Designing a minibinder against an actinomycete thioredoxin-like domain

The target was a thioredoxin-like fold domain from Actinomycetota. Its site centred on a loop carrying Pro53, Leu54 and Pro55. Nearby lay Pro10, His13 and Leu14, a strand running from Leu64 to Ser67, and a basic stretch containing Arg69, Lys73 and Lys74, with Ile38 and Phe47 also contributing.

Target sequence: MVDVLVVTSPACHLCEDALEALGELAPAYSLTVREIPIGSVEGQAAFERFRPPLPPFVIIDGELFSSGRLPRKKLRKHLERAKAVV

Starting binder, a helical design of 80 residues: GPSNMSEAEAVAAQKKLEVERFDEKYGGDEGHDAFMKKTPADVYAEFRAKARKKVPADDARLIVRVFKRDHFPGVDLPDG

Predicted starting complex, target first:
Amino acid sequence: MVDVLVVTSPACHLCEDALEALGELAPAYSLTVREIPIGSVEGQAAFERFRPPLPPFVIIDGELFSSGRLPRKKLRKHLERAKAVV
Amino acid sequence: GPSNMSEAEAVAAQKKLEVERFDEKYGGDEGHDAFMKKTPADVYAEFRAKARKKVPADDARLIVRVFKRDHFPGVDLPDG
């Protein structure tokens, strides 16, 4: 099970794109995806911890994975590597 | 000037312009590592510069203000 947190801003195409990609991958890679707004307490805490350059912030298993446009190829490689660890 | 851009129009313009800016400058997965080295201040400055080149100054100020408000709540950044 891979925990994915997506911190979003209002009216954000890059956020919509990230959530769509993660939703498509969730069944194959057993992702648990949560979305929280950047303006929320938890969203602001994530911003203060990681100081990423632009929403969306994609945090995988508690570590910053991406900011801005979600890199789909890098994401698939990351998820494949996580599956192969034995 | 004569700009009567509503907040809803500024939100829509901001949304479109940010996607265009990102694709123009950082395109695809290969630009990701370079983008991850940026700060919020860097991104804001780049967006502001792009907006001011693409639309009249009064429209750009509103679009940039919406961008700042929505993506960087609570961050100390210059006005649009």

The structures and binding effects described here, however plausible, were computed and never measured. Each mutant was built on and compared with the template, meaning the best design up to that point. Edited positions always belong to the binder.

1. Phe35Thr changed a residue in the binder's second helix that lay against the target's Pro53, Leu54 and Ser67. Predicted affinity held steady, and the template stayed. Threonine only grazed Pro53 and Ser67, and the binder's Phe22 lost its contacts with target Leu14, Gly68 and Arg69. The ring at position 35 seemed less necessary than its central location suggested.

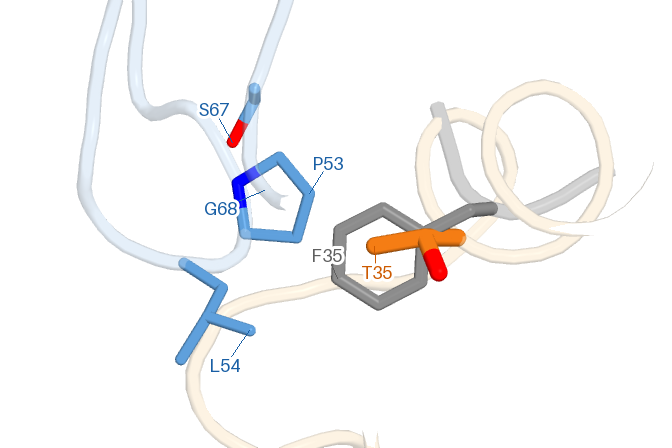
Phe35Thr beside target Pro53, Leu54, Ser67 and Gly68, with the old side chain in gray, the new one in orange and target residues in blue. Throughout, dashed lines are the polar contacts of just the one model drawn; the discussion ignores those that don't recur across predictions.

2. Pro73Ser replaced a proline in the binder's final loop that rested on target Ile38. The modelled affinity declined, so the edit was dropped. Serine made a backbone hydrogen bond to target Gln44 but left Ile38, and the neighbouring binder residue, Phe72, came away from target Pro53. Proline restricts the backbone and may have held this loop in a useful shape.

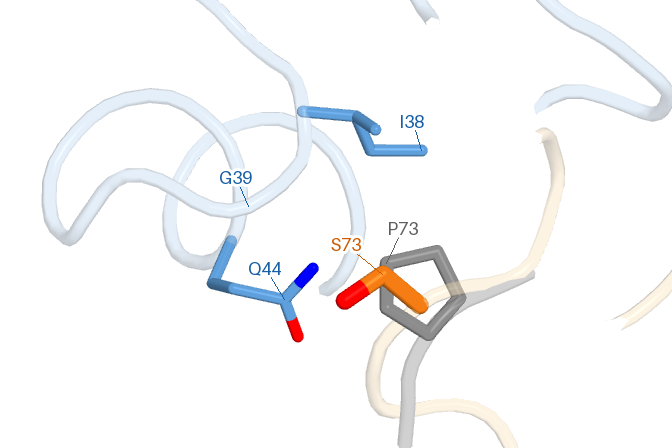
Pro73Ser with target Ile38, Gly39 and Gln44.

3. Lys15Ala shortened a first-helix residue that touched target Ala11 and His13 and formed a salt bridge with Glu16. The binder's predicted hold was stronger, and this mutant became the template. Alanine kept only His13. Elsewhere, binder Pro40 reached target Pro52, while binder Asp29 lost backbone hydrogen bonds to target Lys73 and Lys74. The contacts did not readily explain the gain, though confining a flexible, charged lysine may have cost more than its salt bridge repaid.

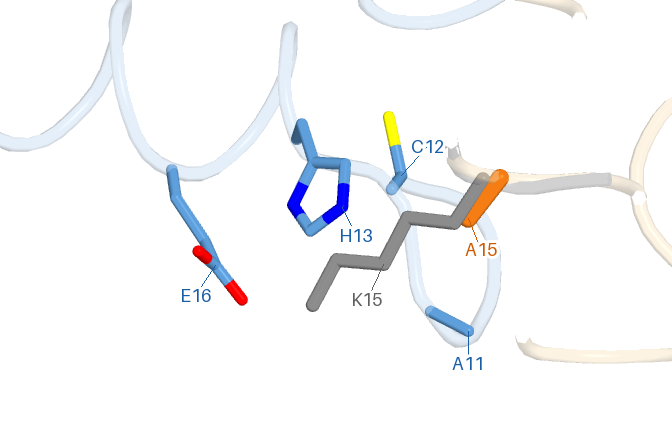
Lys15Ala with target Ala11, Cys12, His13 and Glu16.

4. Glu18Val altered a first-helix glutamate that leaned on target Leu54. The prediction pointed to tighter binding, and the edit joined Lys15Ala in the template. Valine made only glancing contact with target Leu14 and Leu54, while binder Phe22 shifted from Leu14, Gly68 and Arg69 onto Leu54. The benefit probably came from removing a charge beside a greasy surface, where a carboxylate gives up water and gets little in return.

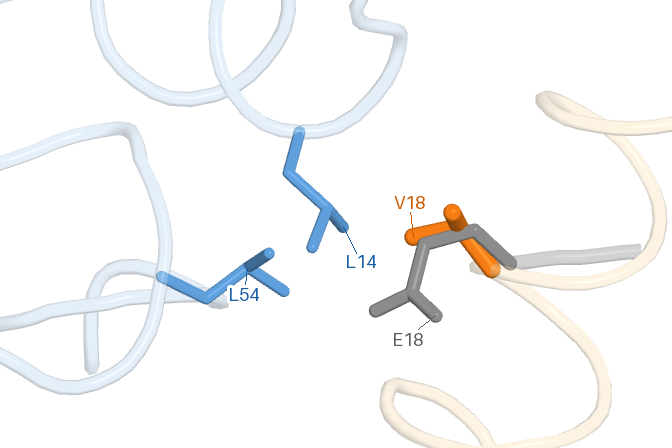
Glu18Val with target Leu14 and Leu54.

5. Pro73Phe put an aromatic ring in place of the loop proline that touched target Ile38. Computed binding dropped sharply, and the template kept its proline. Phenylalanine met target Gly39 and Gln44, with a backbone hydrogen bond to the latter. As with serine, the Ile38 contact vanished and binder Phe72 left target Pro53; binder Asp33 also lost a salt bridge to target Lys74. Two very different replacements had disturbed the same contacts, suggesting that proline's shape mattered.

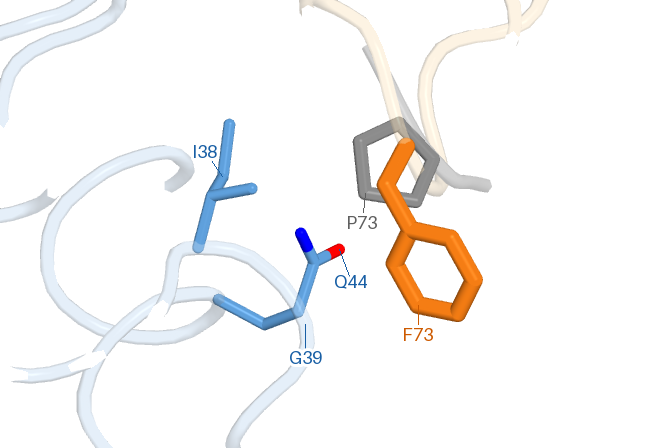
Pro73Phe with target Ile38, Gly39 and Gln44.

6. Arg21Trp changed a first-helix arginine that had no lasting contact with the target. The mutant was predicted to associate more readily and became the template, now Lys15Ala/Glu18Val/Arg21Trp. Tryptophan settled against target Leu54, and binder Phe22 moved back to Leu14, Gly68 and Arg69. The broad indole ring likely helped by covering the leucine while Phe22 occupied the adjacent patch.

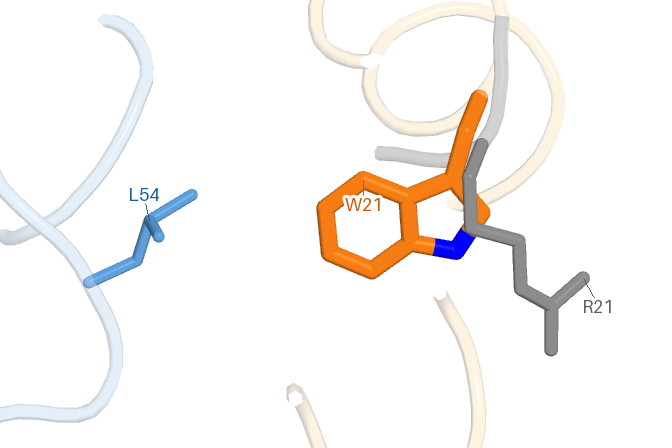
Arg21Trp with target Leu54.

7. Lys38Gln removed the charge from a residue in the loop after the binder's second helix, where it just brushed target Pro53. Predicted affinity was about the same, and lysine was retained. Glutamine brushed Pro53 just as lightly. A flexible polar side chain appeared sufficient at this fringe position, with or without a charge.

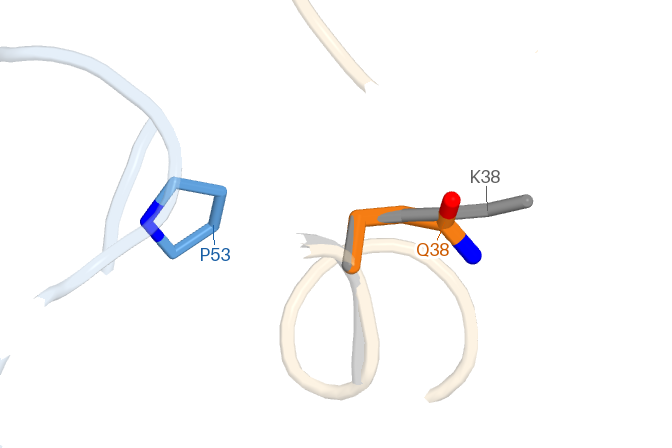
Lys38Gln with target Pro53.

8. Val43Ile added a methyl group to a third-helix residue nestled against target Pro53 and Leu54. The modelled affinity showed no real departure from the template, which kept valine. Isoleucine touched the same pair. Both side chains are branched and nonpolar, and the extra carbon apparently fitted without finding anything useful to cover.

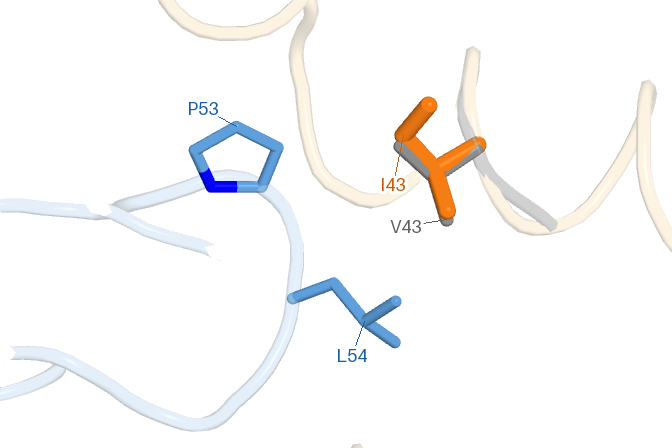
Val43Ile with target Pro53 and Leu54.

9. Lys38Tyr placed a ring at the binder loop position where lysine skimmed target Pro53. The predicted hold was weaker, and the edit was set aside. Tyrosine got no better purchase on Pro53, while binder Pro40 lost that proline and binder His32 lost a hydrogen bond to target Lys74. Since glutamine had been tolerated, the ring's stiff bulk was a likelier cause than the missing charge.

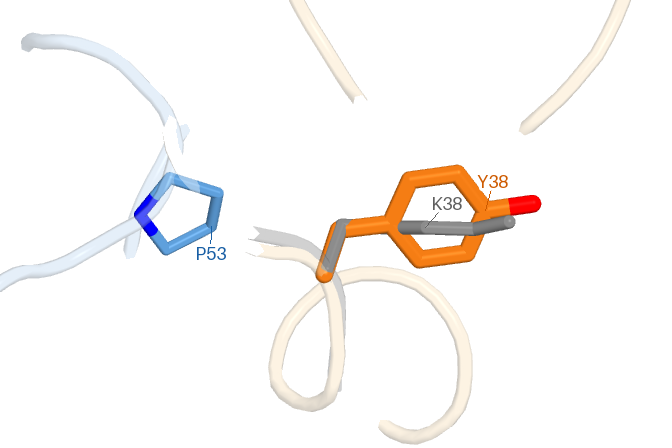
Lys38Tyr with target Pro53.

10. Phe35Tyr added a hydroxyl to the ring that, in this template, contacted target Pro53, Leu54, Ser67 and Gly68. Binding was predicted to be much looser, and phenylalanine stayed. Tyrosine kept those neighbours and hydrogen-bonded to Ser67 and the Leu54 backbone, but binder His32 lost touch with target Lys74. The new bonds may not have paid for burying a hydroxyl in a tight space, a cost the shorter threonine could have escaped.

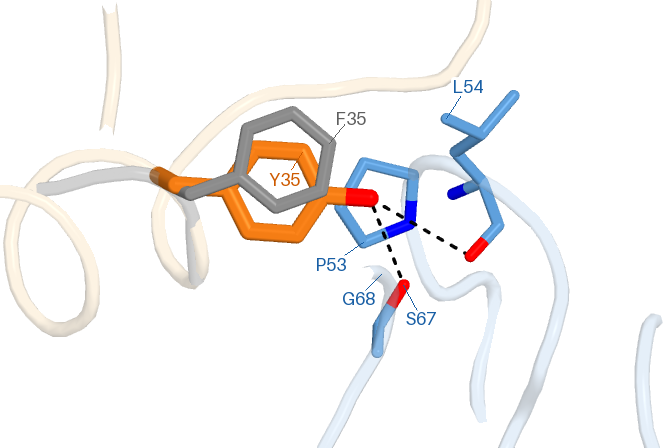
Phe35Tyr with target Pro53, Leu54, Ser67 and Gly68.

11. Asp33Glu lengthened an acidic residue in the second helix that scarcely reached target Lys74. Computed binding stayed level, leaving the template unchanged. Glutamate did form a salt bridge with Lys74. Such pairs often add little on a protein surface, where water already satisfies both charges, and that may have been the case here.

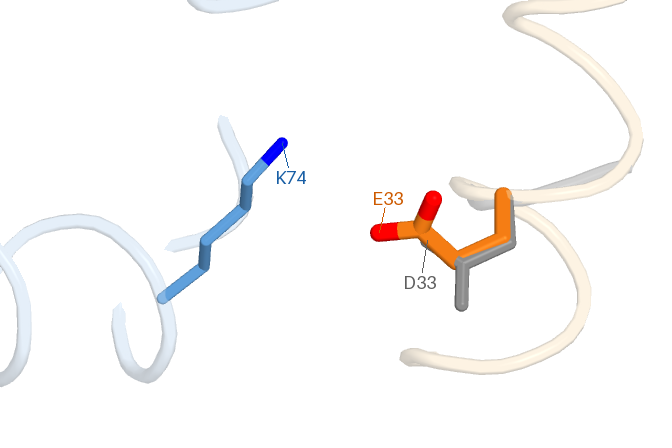
Asp33Glu with target Lys74.

12. Phe72Ser took away a ring in the binder's final loop that covered target Pro53 and Leu54. The mutant was expected to associate less readily and was not kept. Serine made no persistent contact with the target. The simplest reading was that a small polar side chain left part of this nonpolar surface uncovered.

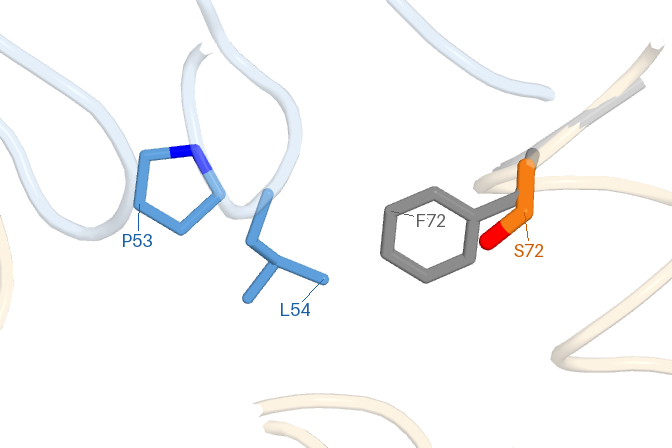
Phe72Ser with target Pro53 and Leu54.

13. Phe67Leu trimmed a fourth-helix residue that also touched target Leu54. Predicted affinity held steady, and the template was left alone. Leucine no longer reached the target consistently. Unlike the previous loss, this one cost nothing evident, perhaps because binder Trp21, Phe35, Val43 and Phe72 still surrounded Leu54 and the replacement remained hydrophobic.

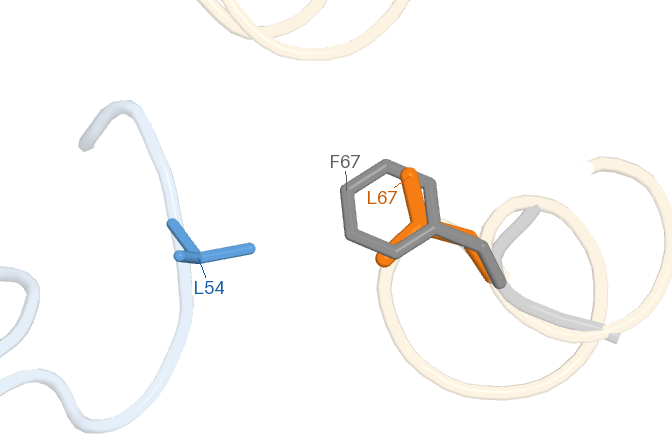
Phe67Leu with target Leu54.

14. Phe35Arg introduced a long, charged side chain where the ring met target Pro53, Leu54, Ser67 and Gly68. Modelled affinity fell far below the template's, and the edit was discarded. Arginine hydrogen-bonded to the backbone of Ser67 and Arg69 but abandoned Pro53 and Leu54, and binder Pro40 also lost Pro53. As with tyrosine, new hydrogen bonds apparently could not offset pushing a long, polar-tipped side chain into this space.

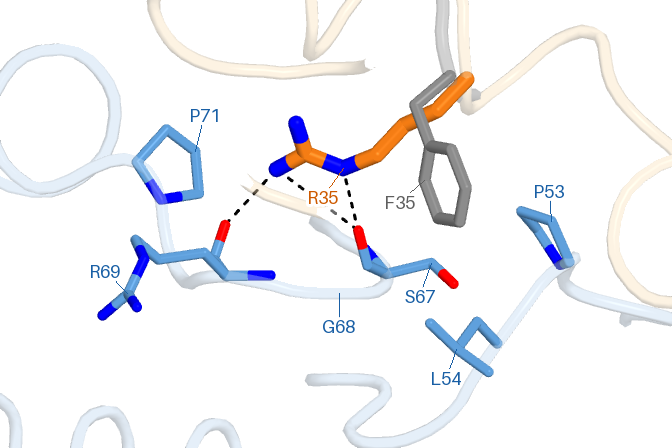
Phe35Arg with target Pro53, Leu54, Ser67, Gly68, Arg69 and Pro71.

15. His32Val replaced a second-helix histidine that touched target Ser66, Pro71 and Lys74 and hydrogen-bonded to the lysine. The predicted hold was essentially unchanged, so histidine remained. Valine kept only Pro71. The link to Lys74 thus looked dispensable, which argued against blaming its loss alone for the Lys38Tyr and Phe35Tyr results.

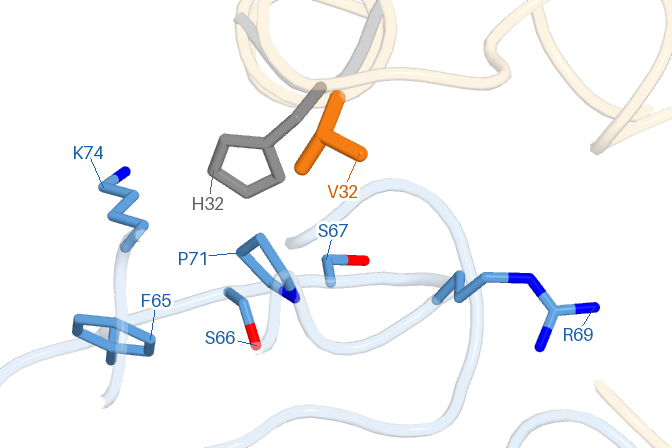
His32Val with target Phe65, Ser66, Ser67, Arg69, Pro71 and Lys74.

16. Phe35Ile swapped the ring lying against target Pro53, Leu54, Ser67 and Gly68 for a branched aliphatic group. Predicted binding was hard to distinguish from the template's, and the edit was not adopted. Isoleucine contacted only Pro53, while binder Phe22 gained target Leu54 and binder His71 lost it. Together with threonine, this suggested that the position could be underfilled far more safely than it could be extended with a polar group.

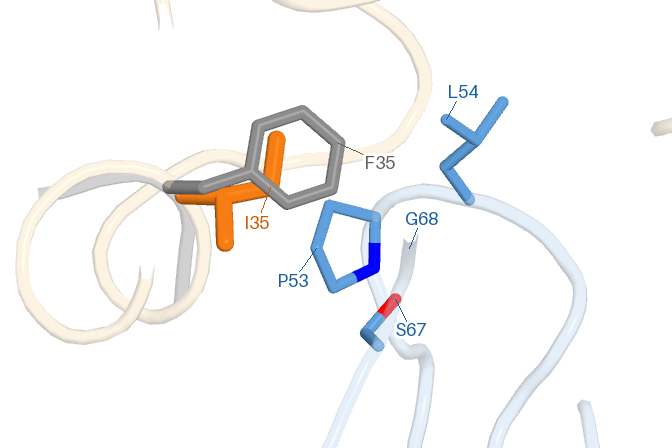
Phe35Ile with target Pro53, Leu54, Ser67 and Gly68.

17. Ala15Gln restored a longer side chain where the template's alanine touched target His13. Computed binding stayed level, and alanine was kept. Glutamine contacted target Ala11 and His13 and hydrogen-bonded to the Ala11 backbone. Because a fairly long neutral residue did as well as alanine, the original lysine's drawback may have been its charge more than its size.

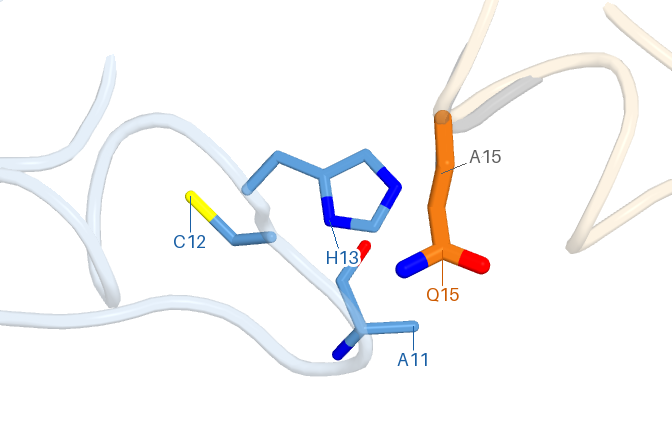
Ala15Gln with target Ala11, Cys12 and His13.

18. Phe22Tyr added a hydroxyl to the first-helix ring that sat against target Leu14, Gly68 and Arg69. The mutant was predicted to associate about as readily as the template and did not replace it. Tyrosine preserved those contacts and hydrogen-bonded to the Arg69 backbone, while binder His32 lost target Lys74. This spot apparently accommodated a hydroxyl better than position 35 had, without rewarding it.

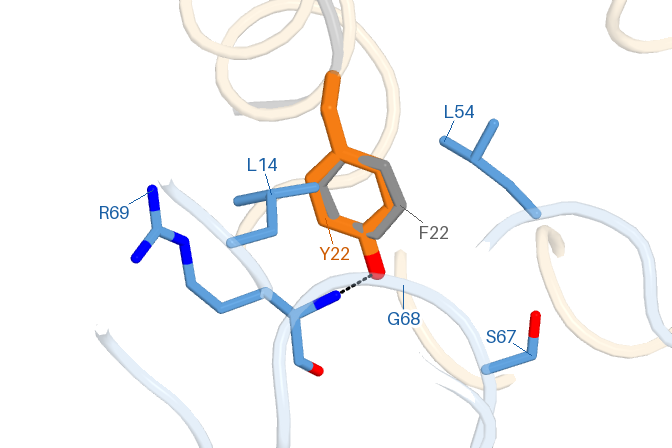
Phe22Tyr with target Leu14, Leu54, Ser67, Gly68 and Arg69.

The best design overall was Lys15Ala/Glu18Val/Arg21Trp, with a confidently modelled interface and predicted binding far better than the starting binder's. Each retained edit had replaced a charged residue in the first helix with a nonpolar one.

Final sequence: GPSNMSEAEAVAAQAKLVVEWFDEKYGGDEGHDAFMKKTPADVYAEFRAKARKKVPADDARLIVRVFKRDHFPGVDLPDG

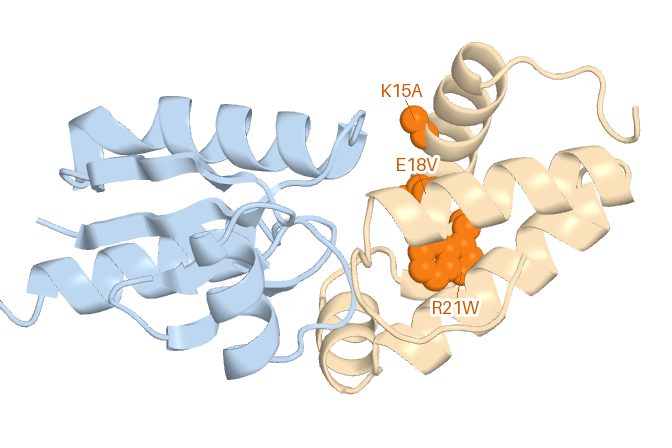
The whole final complex, with the target in pale blue, the binder in pale orange and the side chains that differ from the start as orange spheres.

For this target, the predictions favored nonpolar cover over Pro53 and Leu54. On the binder, that meant tryptophan at 21, the phenylalanine at 72, valine or isoleucine at 43, and valine in place of glutamate at 18. Proline was preferred at 73, against target Ile38, and a neutral residue at 15, beside target His13. Position 22 accepted phenylalanine or tyrosine, while 35 accepted phenylalanine, isoleucine or, in the starting design, threonine. Positions 32, 33 and 67 tolerated the replacements tried. Binder Val19, Asp23, Met36, Pro40, Asp70, His71 and Val75 also lined the interface, but their preferences went untested.

The predictions disfavored tyrosine or arginine at binder position 35, tyrosine at 38, serine at 72, and either replacement of Pro73. No mutant that added a hydrogen bond or salt bridge at its edited position improved predicted binding. What the models favored was an uncharged face of the first helix against the target, well-fitted hydrophobic side chains around its Leu54, and a final binder loop that kept Phe72 and Pro73.